Editing a nanobody against an OmpA-like domain protein

The target was an OmpA-like domain-containing protein from Gammaproteobacteria: MLWQIIVVFFSINLSLADKVDESSMLKTSNPKIQFLTKYIFKTELPSATRYTISTDALFKEDLSYMPQIDQTLSPIVEASKSARRVLIHAFSDAGLQDRIGVAISNEQAQRVMDYLWFKGINYNVMAAQGMGFSEERLLNNKEVLGDFFNRRIEIDIN

The starting binder was this nanobody: QVQLQESGGGLVQAGGSLRLSCAASGRTSSLYVMGWFRQAPGKEREFVAAVFLSTGSTYYADSVKGRFTISRDNAKNTVFLQMNSLKPEDTAVYYCAGINRSYGGVNESNMAYWGKGTQVTVSS

Predicted starting complex, target first:
Amino acid sequence: MLWQIIVVFFSINLSLADKVDESSMLKTSNPKIQFLTKYIFKTELPSATRYTISTDALFKEDLSYMPQIDQTLSPIVEASKSARRVLIHAFSDAGLQDRIGVAISNEQAQRVMDYLWFKGINYNVMAAQGMGFSEERLLNNKEVLGDFFNRRIEIDIN
Amino acid sequence: QVQLQESGGGLVQAGGSLRLSCAASGRTSSLYVMGWFRQAPGKEREFVAAVFLSTGSTYYADSVKGRFTISRDNAKNTVFLQMNSLKPEDTAVYYCAGINRSYGGVNESNMAYWGKGTQVTVSS
């Protein structure tokens, strides 16, 4: 469950991101989603708490931070202070070519990690990776959350 | 193993501008963040600005936001502090500092490398 869960959890997330079908969409709609703001929701997973944040709330077009980033990320900073592990995955917009989407999402994931580091989160408990575009659709009560959350950061804290 | 050399300090009138430079040499590949601290007479050294060498992300103390800009060259071995709209309370010795990847936060105790400092004096 400990360090092995990081590897298993990462593989489970990649598997869900690789395919979308009707049963997978229904499974995605079943997890309880708790919105903290209109830009952030929280999902309880078996061995981690996942925070999902629209990158539109974090970054300007040039990838500099939005002015309100301290307010937006304060719940994640608080949850990360006592964490054994903080995994940061970024996902790009559907319209980007694979290589460009991975590069942009890698930069976004790294910038979130830099921010958390600046706020005092130990570098050794964090890992950041860009995942490019994910075909997985995010649902809330069987409704598609829309493109706003397709480009996102997922932060798994345990 | 990393040496930091500041330059660009001096005397300037209130409302004026100065640009500080910090050149890093030695084993610079270990650096994660470079930044600036300052110490006014009789006060503790305080954080001013930082830049992440991998991404170019920047952070500023509230007292200098909007007036100071930290930047780096493309080679990432030199950082700059552009100081605009200077005030007498900006008078201090300005130190370049660097940190490798380790504990989080830009505070004095976390800094691994320090420059010797450069004096900035803002006259009214």
């Amino acid at each position: 469950m400990l360090w092995q869960i990081i590897v298993v959890f990462f593989s489970i997330n990649l598997s869900l991101a690789d395919k979308v079908d009707e049963s997978s969409m229904l499974k995605t709609s079943n997890p309880k989603i708790q919105f903290l703001t209109k830009y952030i929701f929280k999902t309880e997973l078996p061995s981690a708490t996942r925070y999902t944040i629209s990158t539109d709330a974090l970054f300007k077009e040039d990838l500099s931070y939005m002015p309100q980033i301290d307010q937006t990320l304060s719940p994640i900073v608080e949850a990360s202070k006592s964490a054994r592990r903080v995994l940061i995955h970024a996902f790009s917009d559907a319209g980007l070519q694979d290589r460009i989407g991975v590069a942009i999402s890698n930069e976004q994931a790294q910038r979130v990690m830099d921010y958390l580091w600046f706020k005092g989160i130990n570098y050794n408990v964090m890992a950041a990776q860009g995942m490019g575009f994910s075909e997985e659709r995010l649902l809330n009560n069987k409704e598609v959350l829309g493109d706003f959350f397709n480009r996102r950061i997922e932060i798994d804290i345990n | 193993q990393v040496q930091l050399q500041e330059s660009g300090g001096g005397l300037v009138q209130a409302g004026g501008s100065l640009r500080l430079s910090c050149a890093a040499s030695g084993r610079t590949s270990s650096l994660y963040v470079m930044g600036w601290f300052r110490q006014a007479p009789g006060k503790e050294r305080e954080f001013v600005a930082a830049v992440f060498l991998s991404t170019g992300s920047t952070y500023y103390a509230d007292s200098v936001k909007g007036r100071f800009t930290i930047s780096r060259d493309n080679a990432k071995n030199t950082v700059f502090l552009q100081m605009n709209s200077l005030k007498p309370e900006d008078t201090a010795v300005y130190y370049c500092a660097g940190i490798n990847r380790s504990y989080g936060g830009v505070n004095e105790s976390n800094m691994a490398y320090w420059g010797k400092g450069t004096q900035v004096t803002v006259s009214s």

The site centred on a target helix carrying Gln110, Arg111, Asp114, Trp117 and Phe118, and continued through a short loop to Tyr123. The nanobody met it with all three CDR loops. Numbering is sequential along each chain and follows no antibody scheme. All structures and effects on binding described here came from computational prediction, not from experiments.

The first mutant was S102R, in CDR3, where the serine made a backbone hydrogen bond with the target's Tyr123. Predicted affinity increased greatly, and this became the incumbent, the design on which further edits were made. Arginine kept the bond and also lay against Tyr123, a plausible source of the gain. Elsewhere, binder Ser57 gained a hydrogen bond to target Asp114, while binder Tyr32 lost its contacts.

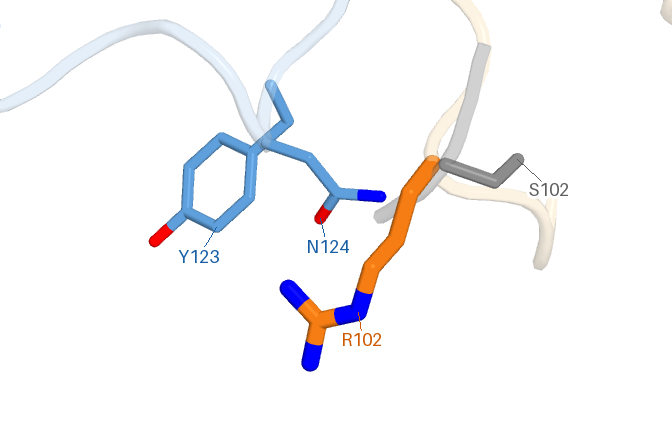
S102R beside target Tyr123 and Asn124, with the old side chain gray, the new one orange and target residues blue. In every panel, a dashed line is a polar contact in that particular model; some don't hold up in repeat predictions, and the text doesn't count them.

G104V replaced a CDR3 glycine whose backbone bonded to the target's Asn122. It scored far below the incumbent and could not be placed reliably on the target. The loop may need glycine's small size, or backbone angles that other residues adopt poorly.

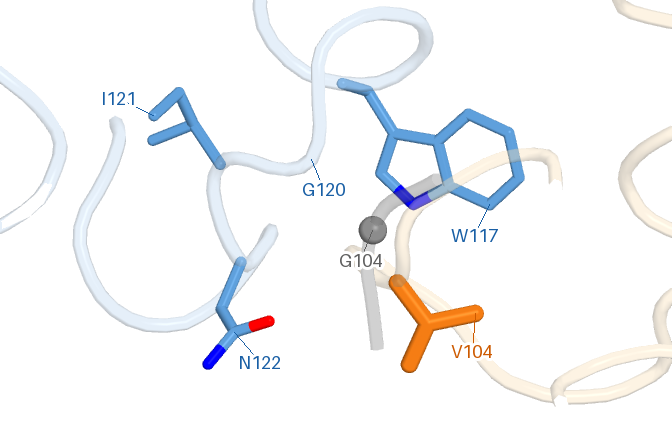
G104V overlaid on the incumbent's pose, with target Trp117, Gly120, Ile121 and Asn122.

Y59N changed a CDR2 tyrosine that rested against target Phe118 and Lys119 and hydrogen-bonded to the lysine. Predicted affinity decreased. Asparagine still touched Phe118 but lost Lys119, probably for lack of reach, and binder Phe52 also came away from Phe118.

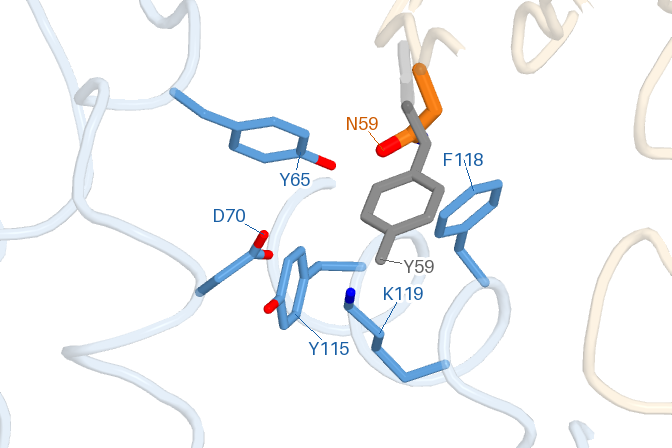
Y59N among target Tyr65, Asp70, Tyr115, Phe118 and Lys119.

G104Y put an aromatic ring on the glycine bonded to target Asn122. The edit was predicted to be severely damaging. No credible complex emerged, again suggesting that this turn has little room for a side chain.

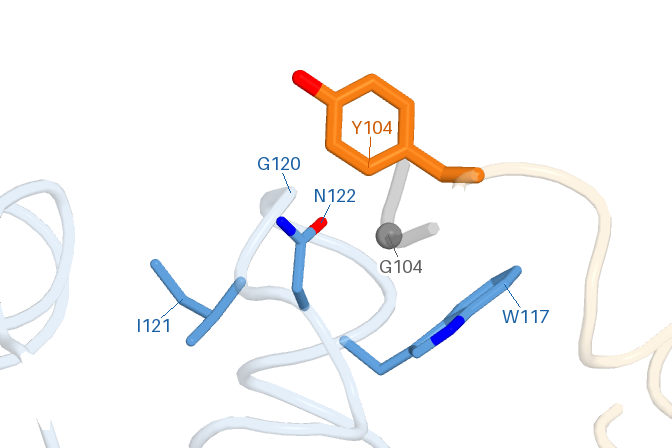
G104Y overlaid on the incumbent's pose, near target Trp117 and Asn122.

The next mutant combined V33M, S57F and G104S. In the incumbent, Val33 of CDR1 touched target Trp117, Ser57 of CDR2 bonded to target Asp114, and Gly104 bonded to target Asn122. Predicted affinity was much lower. The nanobody shifted: the methionine touched Trp117 and Phe118, the phenylalanine met target Ser64 instead of Asp114, and the new serine had no stable partner. The lost hydrogen bonds may have mattered, though no single edit can be blamed.

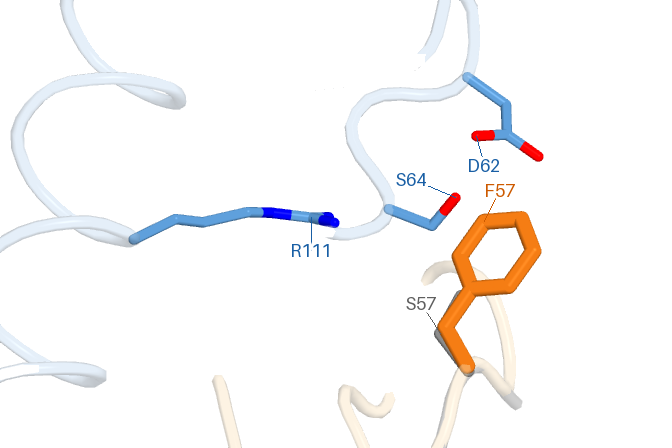
S57F with target Asp62, Ser64 and Arg111, the earlier binder overlaid on the new pose.

S57V, R102F and G105M came together, at residues that hydrogen-bonded to the target's Asp114, Tyr123 and Trp117 respectively, the latter two backbone to backbone. This mutant scored far below the incumbent, and its placement was uncertain. Valine lacks serine's hydroxyl and methionine may have crowded the CDR3 backbone, but the effects cannot be separated.

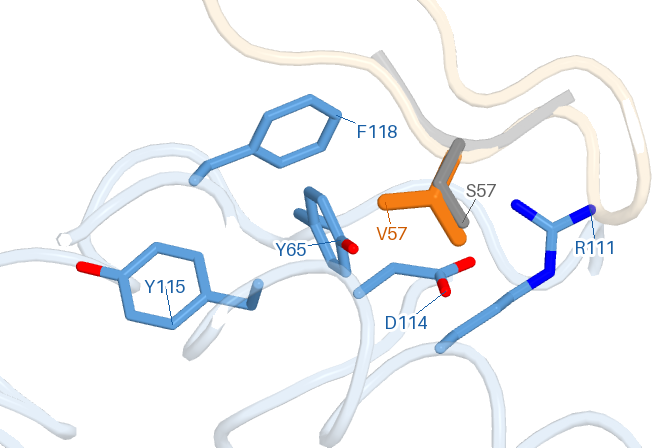
S57V overlaid on the incumbent's pose, near target Arg111, Asp114 and Phe118.

Another mutant carried F52N, T58W and V106Q. Binder Phe52, in CDR2, lay across target Asp114, Trp117 and Phe118; binder Thr58 only grazed target Tyr65 and Phe118; and Val106, in CDR3, leaned on Phe118. Predicted affinity decreased sharply, with no dependable binding geometry. Putting two polar amides against an aromatic patch was a likely cost, and the bulky tryptophan may have added to it.

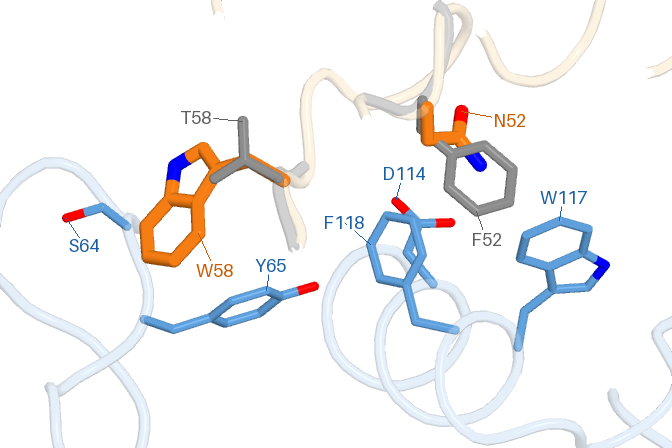
F52N and T58W overlaid on the incumbent's pose, with target Tyr65, Asp114, Trp117 and Phe118.

S57T added just a methyl group to the serine that sat against target Asp114 and bonded to it. Predicted affinity was far lower, and the nanobody found no convincing position. Since threonine keeps the hydroxyl, the likely trouble was its branch, which could crowd the helix or turn the hydroxyl away.

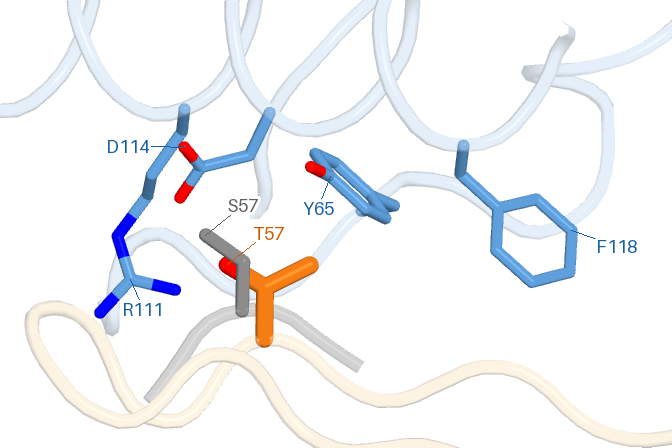
S57T beside target Tyr65, Arg111, Asp114 and Phe118.

T55Q altered a CDR2 threonine that touched the target's Gln110, hydrogen-bonded to its Asp114 and made a backbone hydrogen bond with its Arg111. The edit was predicted to be very damaging. No trustworthy arrangement remained, perhaps because glutamine was too long to fit so near the helix.

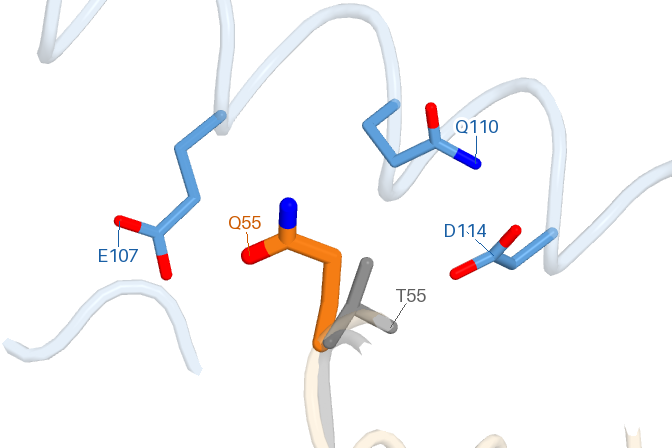
T55Q beside target Glu107, Gln110 and Asp114.

S57L, Y103N and G104T replaced the serine bonded to target Asp114, a CDR3 tyrosine that brushed target Trp117 and Asn122, and the glycine bonded to Asn122. The combination scored far below the incumbent, leaving no reliable contacts to read. The earlier single edits point to binder positions 57 and 104 as the likelier causes.

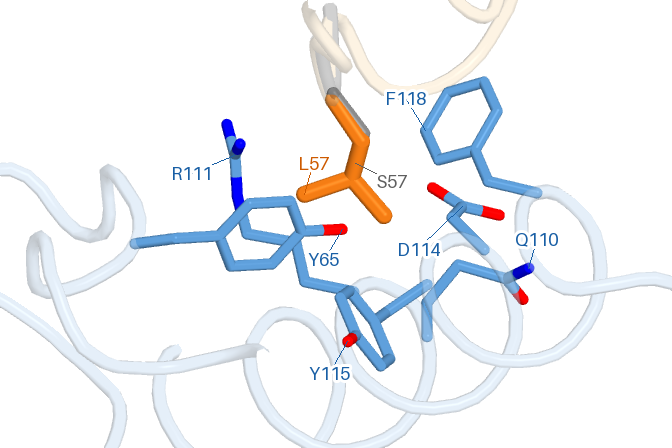
S57L overlaid on the incumbent's pose, near target Tyr65, Arg111, Asp114 and Phe118.

T58A trimmed the CDR2 threonine at the fringe of target Tyr65 and Phe118. Predicted affinity increased, and the edit joined S102R in the incumbent. Alanine made equally little contact, but its neighbour Tyr59 now touched and hydrogen-bonded to target Asp70. The benefit was probably indirect, with the smaller residue letting this strand settle differently.

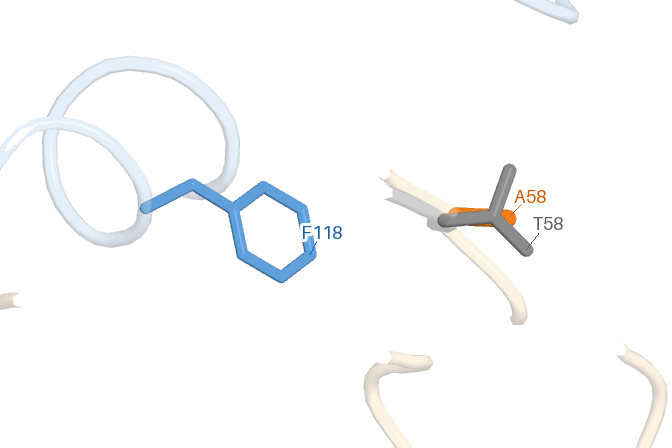
T58A near target Phe118.

Y32K, Y103I and V106P were then made together. Binder Tyr32 had no persistent contact, Tyr103 now made a backbone hydrogen bond to target Trp117, and Val106 touched target Phe118. The set was predicted to be advantageous, and all three edits were carried forward. Lys32 remained unengaged, Ile103 kept the backbone bond, and Pro106 covered both Trp117 and Phe118. Binder Arg101 also came to lie against target Trp117 and Tyr123. Proline may have stiffened CDR3 in a useful shape, but the credit belongs to the group.

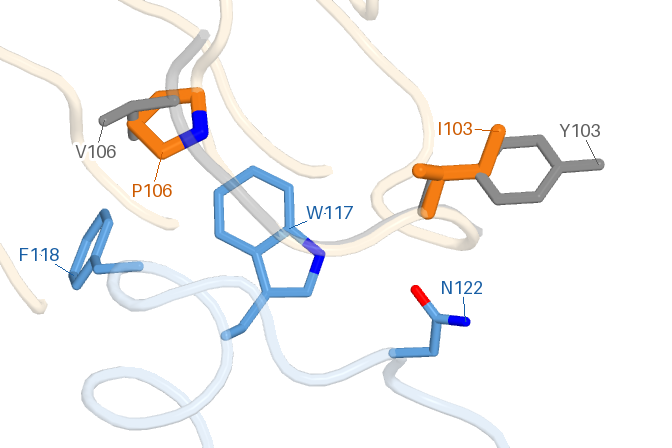
V106P and Y103I with target Trp117, Phe118 and Asn122.

T55A shortened the threonine that engaged target Gln110, Arg111 and Asp114. It was predicted to be tolerated, scoring about level with the incumbent, which was retained. Alanine kept only the backbone bond with Arg111. Taken with T55Q, this suggests that small size mattered more here than the hydroxyl.

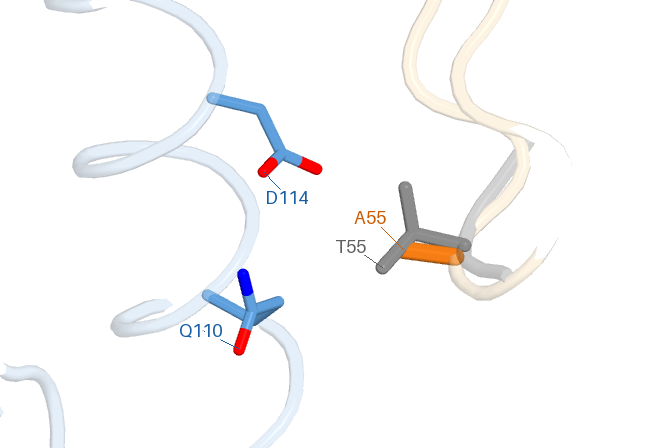
T55A beside target Gln110 and Asp114.

Y59V, I103F and G105K followed. Binder Tyr59 bonded to the target's Asp70 and Lys119 and rested against its Tyr115 and Phe118, while Ile103 and Gly105 of CDR3 both made backbone bonds to target Trp117. Predicted affinity was much lower, and the complex could not be modelled with confidence. Valine cannot supply the tyrosine's reach or hydroxyl, though either CDR3 edit could also have contributed.

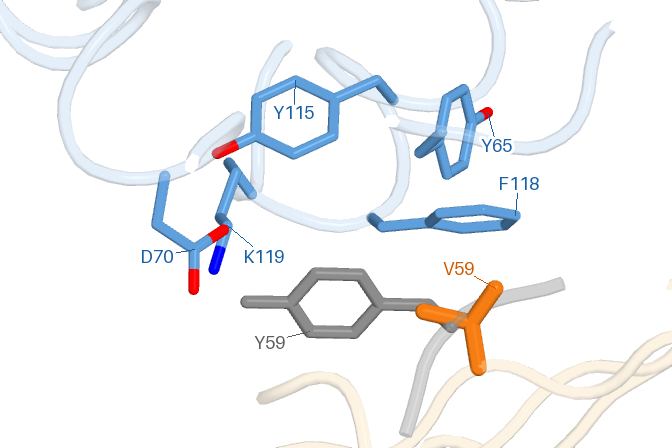
Y59V among target Tyr65, Asp70, Tyr115, Phe118 and Lys119.

G104Y came up again, now in the edited CDR3, where the glycine still bonded to target Asn122. It scored far below the incumbent. The tyrosine's backbone bonded to target Trp117 instead, and binder Arg101 lost its hold on Trp117 and Tyr123, as though the loop had rearranged to fit the ring.

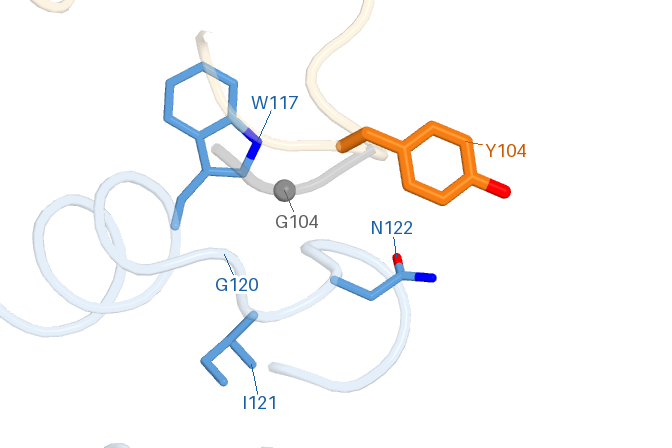
G104Y with target Trp117, Gly120, Ile121 and Asn122.

F52N, I99L and G105K changed three binder residues around target Trp117: a phenylalanine that also touched target Asp114, Phe118 and Tyr123, a CDR3 isoleucine against the tryptophan, and the glycine bonded to its backbone. Predicted affinity decreased steeply. Asn52 hydrogen-bonded to Asp114 but left the aromatics, Leu99 kept Trp117, and Lys105 exchanged the backbone bond for contact with target Lys119 and Gly120. Binder Tyr59 also lost target Asp70. New contacts from binder Arg102 and Gly104 apparently could not make up for these losses.

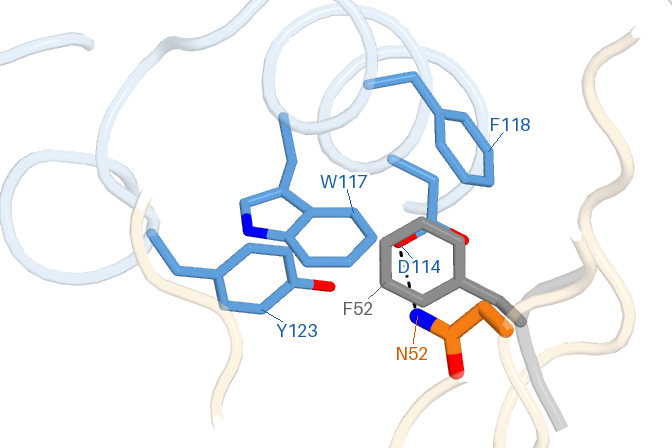
F52N with target Asp114, Trp117, Phe118 and Tyr123.

A50V enlarged a CDR2 alanine that only just reached target Phe118. Predicted affinity was far lower. The valine and binder Phe47 both met Phe118, but binder Phe52 lost it, and binder Tyr59 moved from target Asp70 to target Tyr65. The added bulk seems to have displaced better contacts than it made.

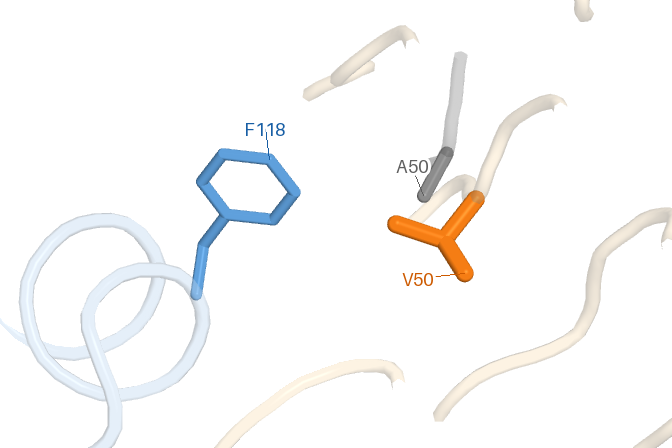
A50V beside target Phe118.

The best design carried Y32K, T58A, S102R, Y103I and V106P, with a confidently modelled interface and a predicted affinity far higher than at the start. Its sequence was: QVQLQESGGGLVQAGGSLRLSCAASGRTSSLKVMGWFRQAPGKEREFVAAVFLSTGSAYYADSVKGRFTISRDNAKNTVFLQMNSLKPEDTAVYYCAGINRRIGGPNESNMAYWGKGTQVTVSS

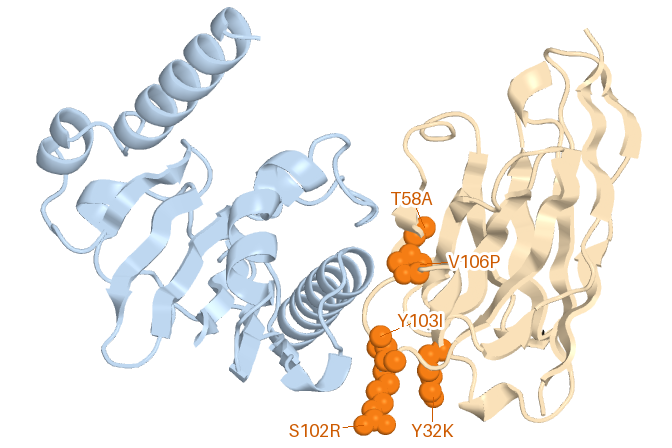
The final complex, with the target pale blue, the binder pale orange and side chains that differ from the start as orange spheres.

The predictions favored a binder that covers the target's Trp117, Phe118 and Tyr123 with nonpolar surface. In the best design this came from an aromatic Phe52, aliphatic Val33, Ile99 and Pro106, and the long side chain of Arg101, although none of these was tested alone. CDR3 residues 101 to 105 added backbone hydrogen bonds to target Trp117, Asn122 and Tyr123, with arginine preferred over serine at 102 and glycine preferred at 104. Binder Gly105 also looked worth keeping, but was only changed alongside other residues.

In CDR2, the predictions favored threonine or alanine at 55, serine at 57 against target Asp114, alanine at 58, and tyrosine at 59 to span target Asp70, Phe118 and Lys119. They argued against extra bulk at binder positions 50, 55, 57 and 104, against shortening Tyr59 and, less certainly, against polar amides facing the target's aromatic patch.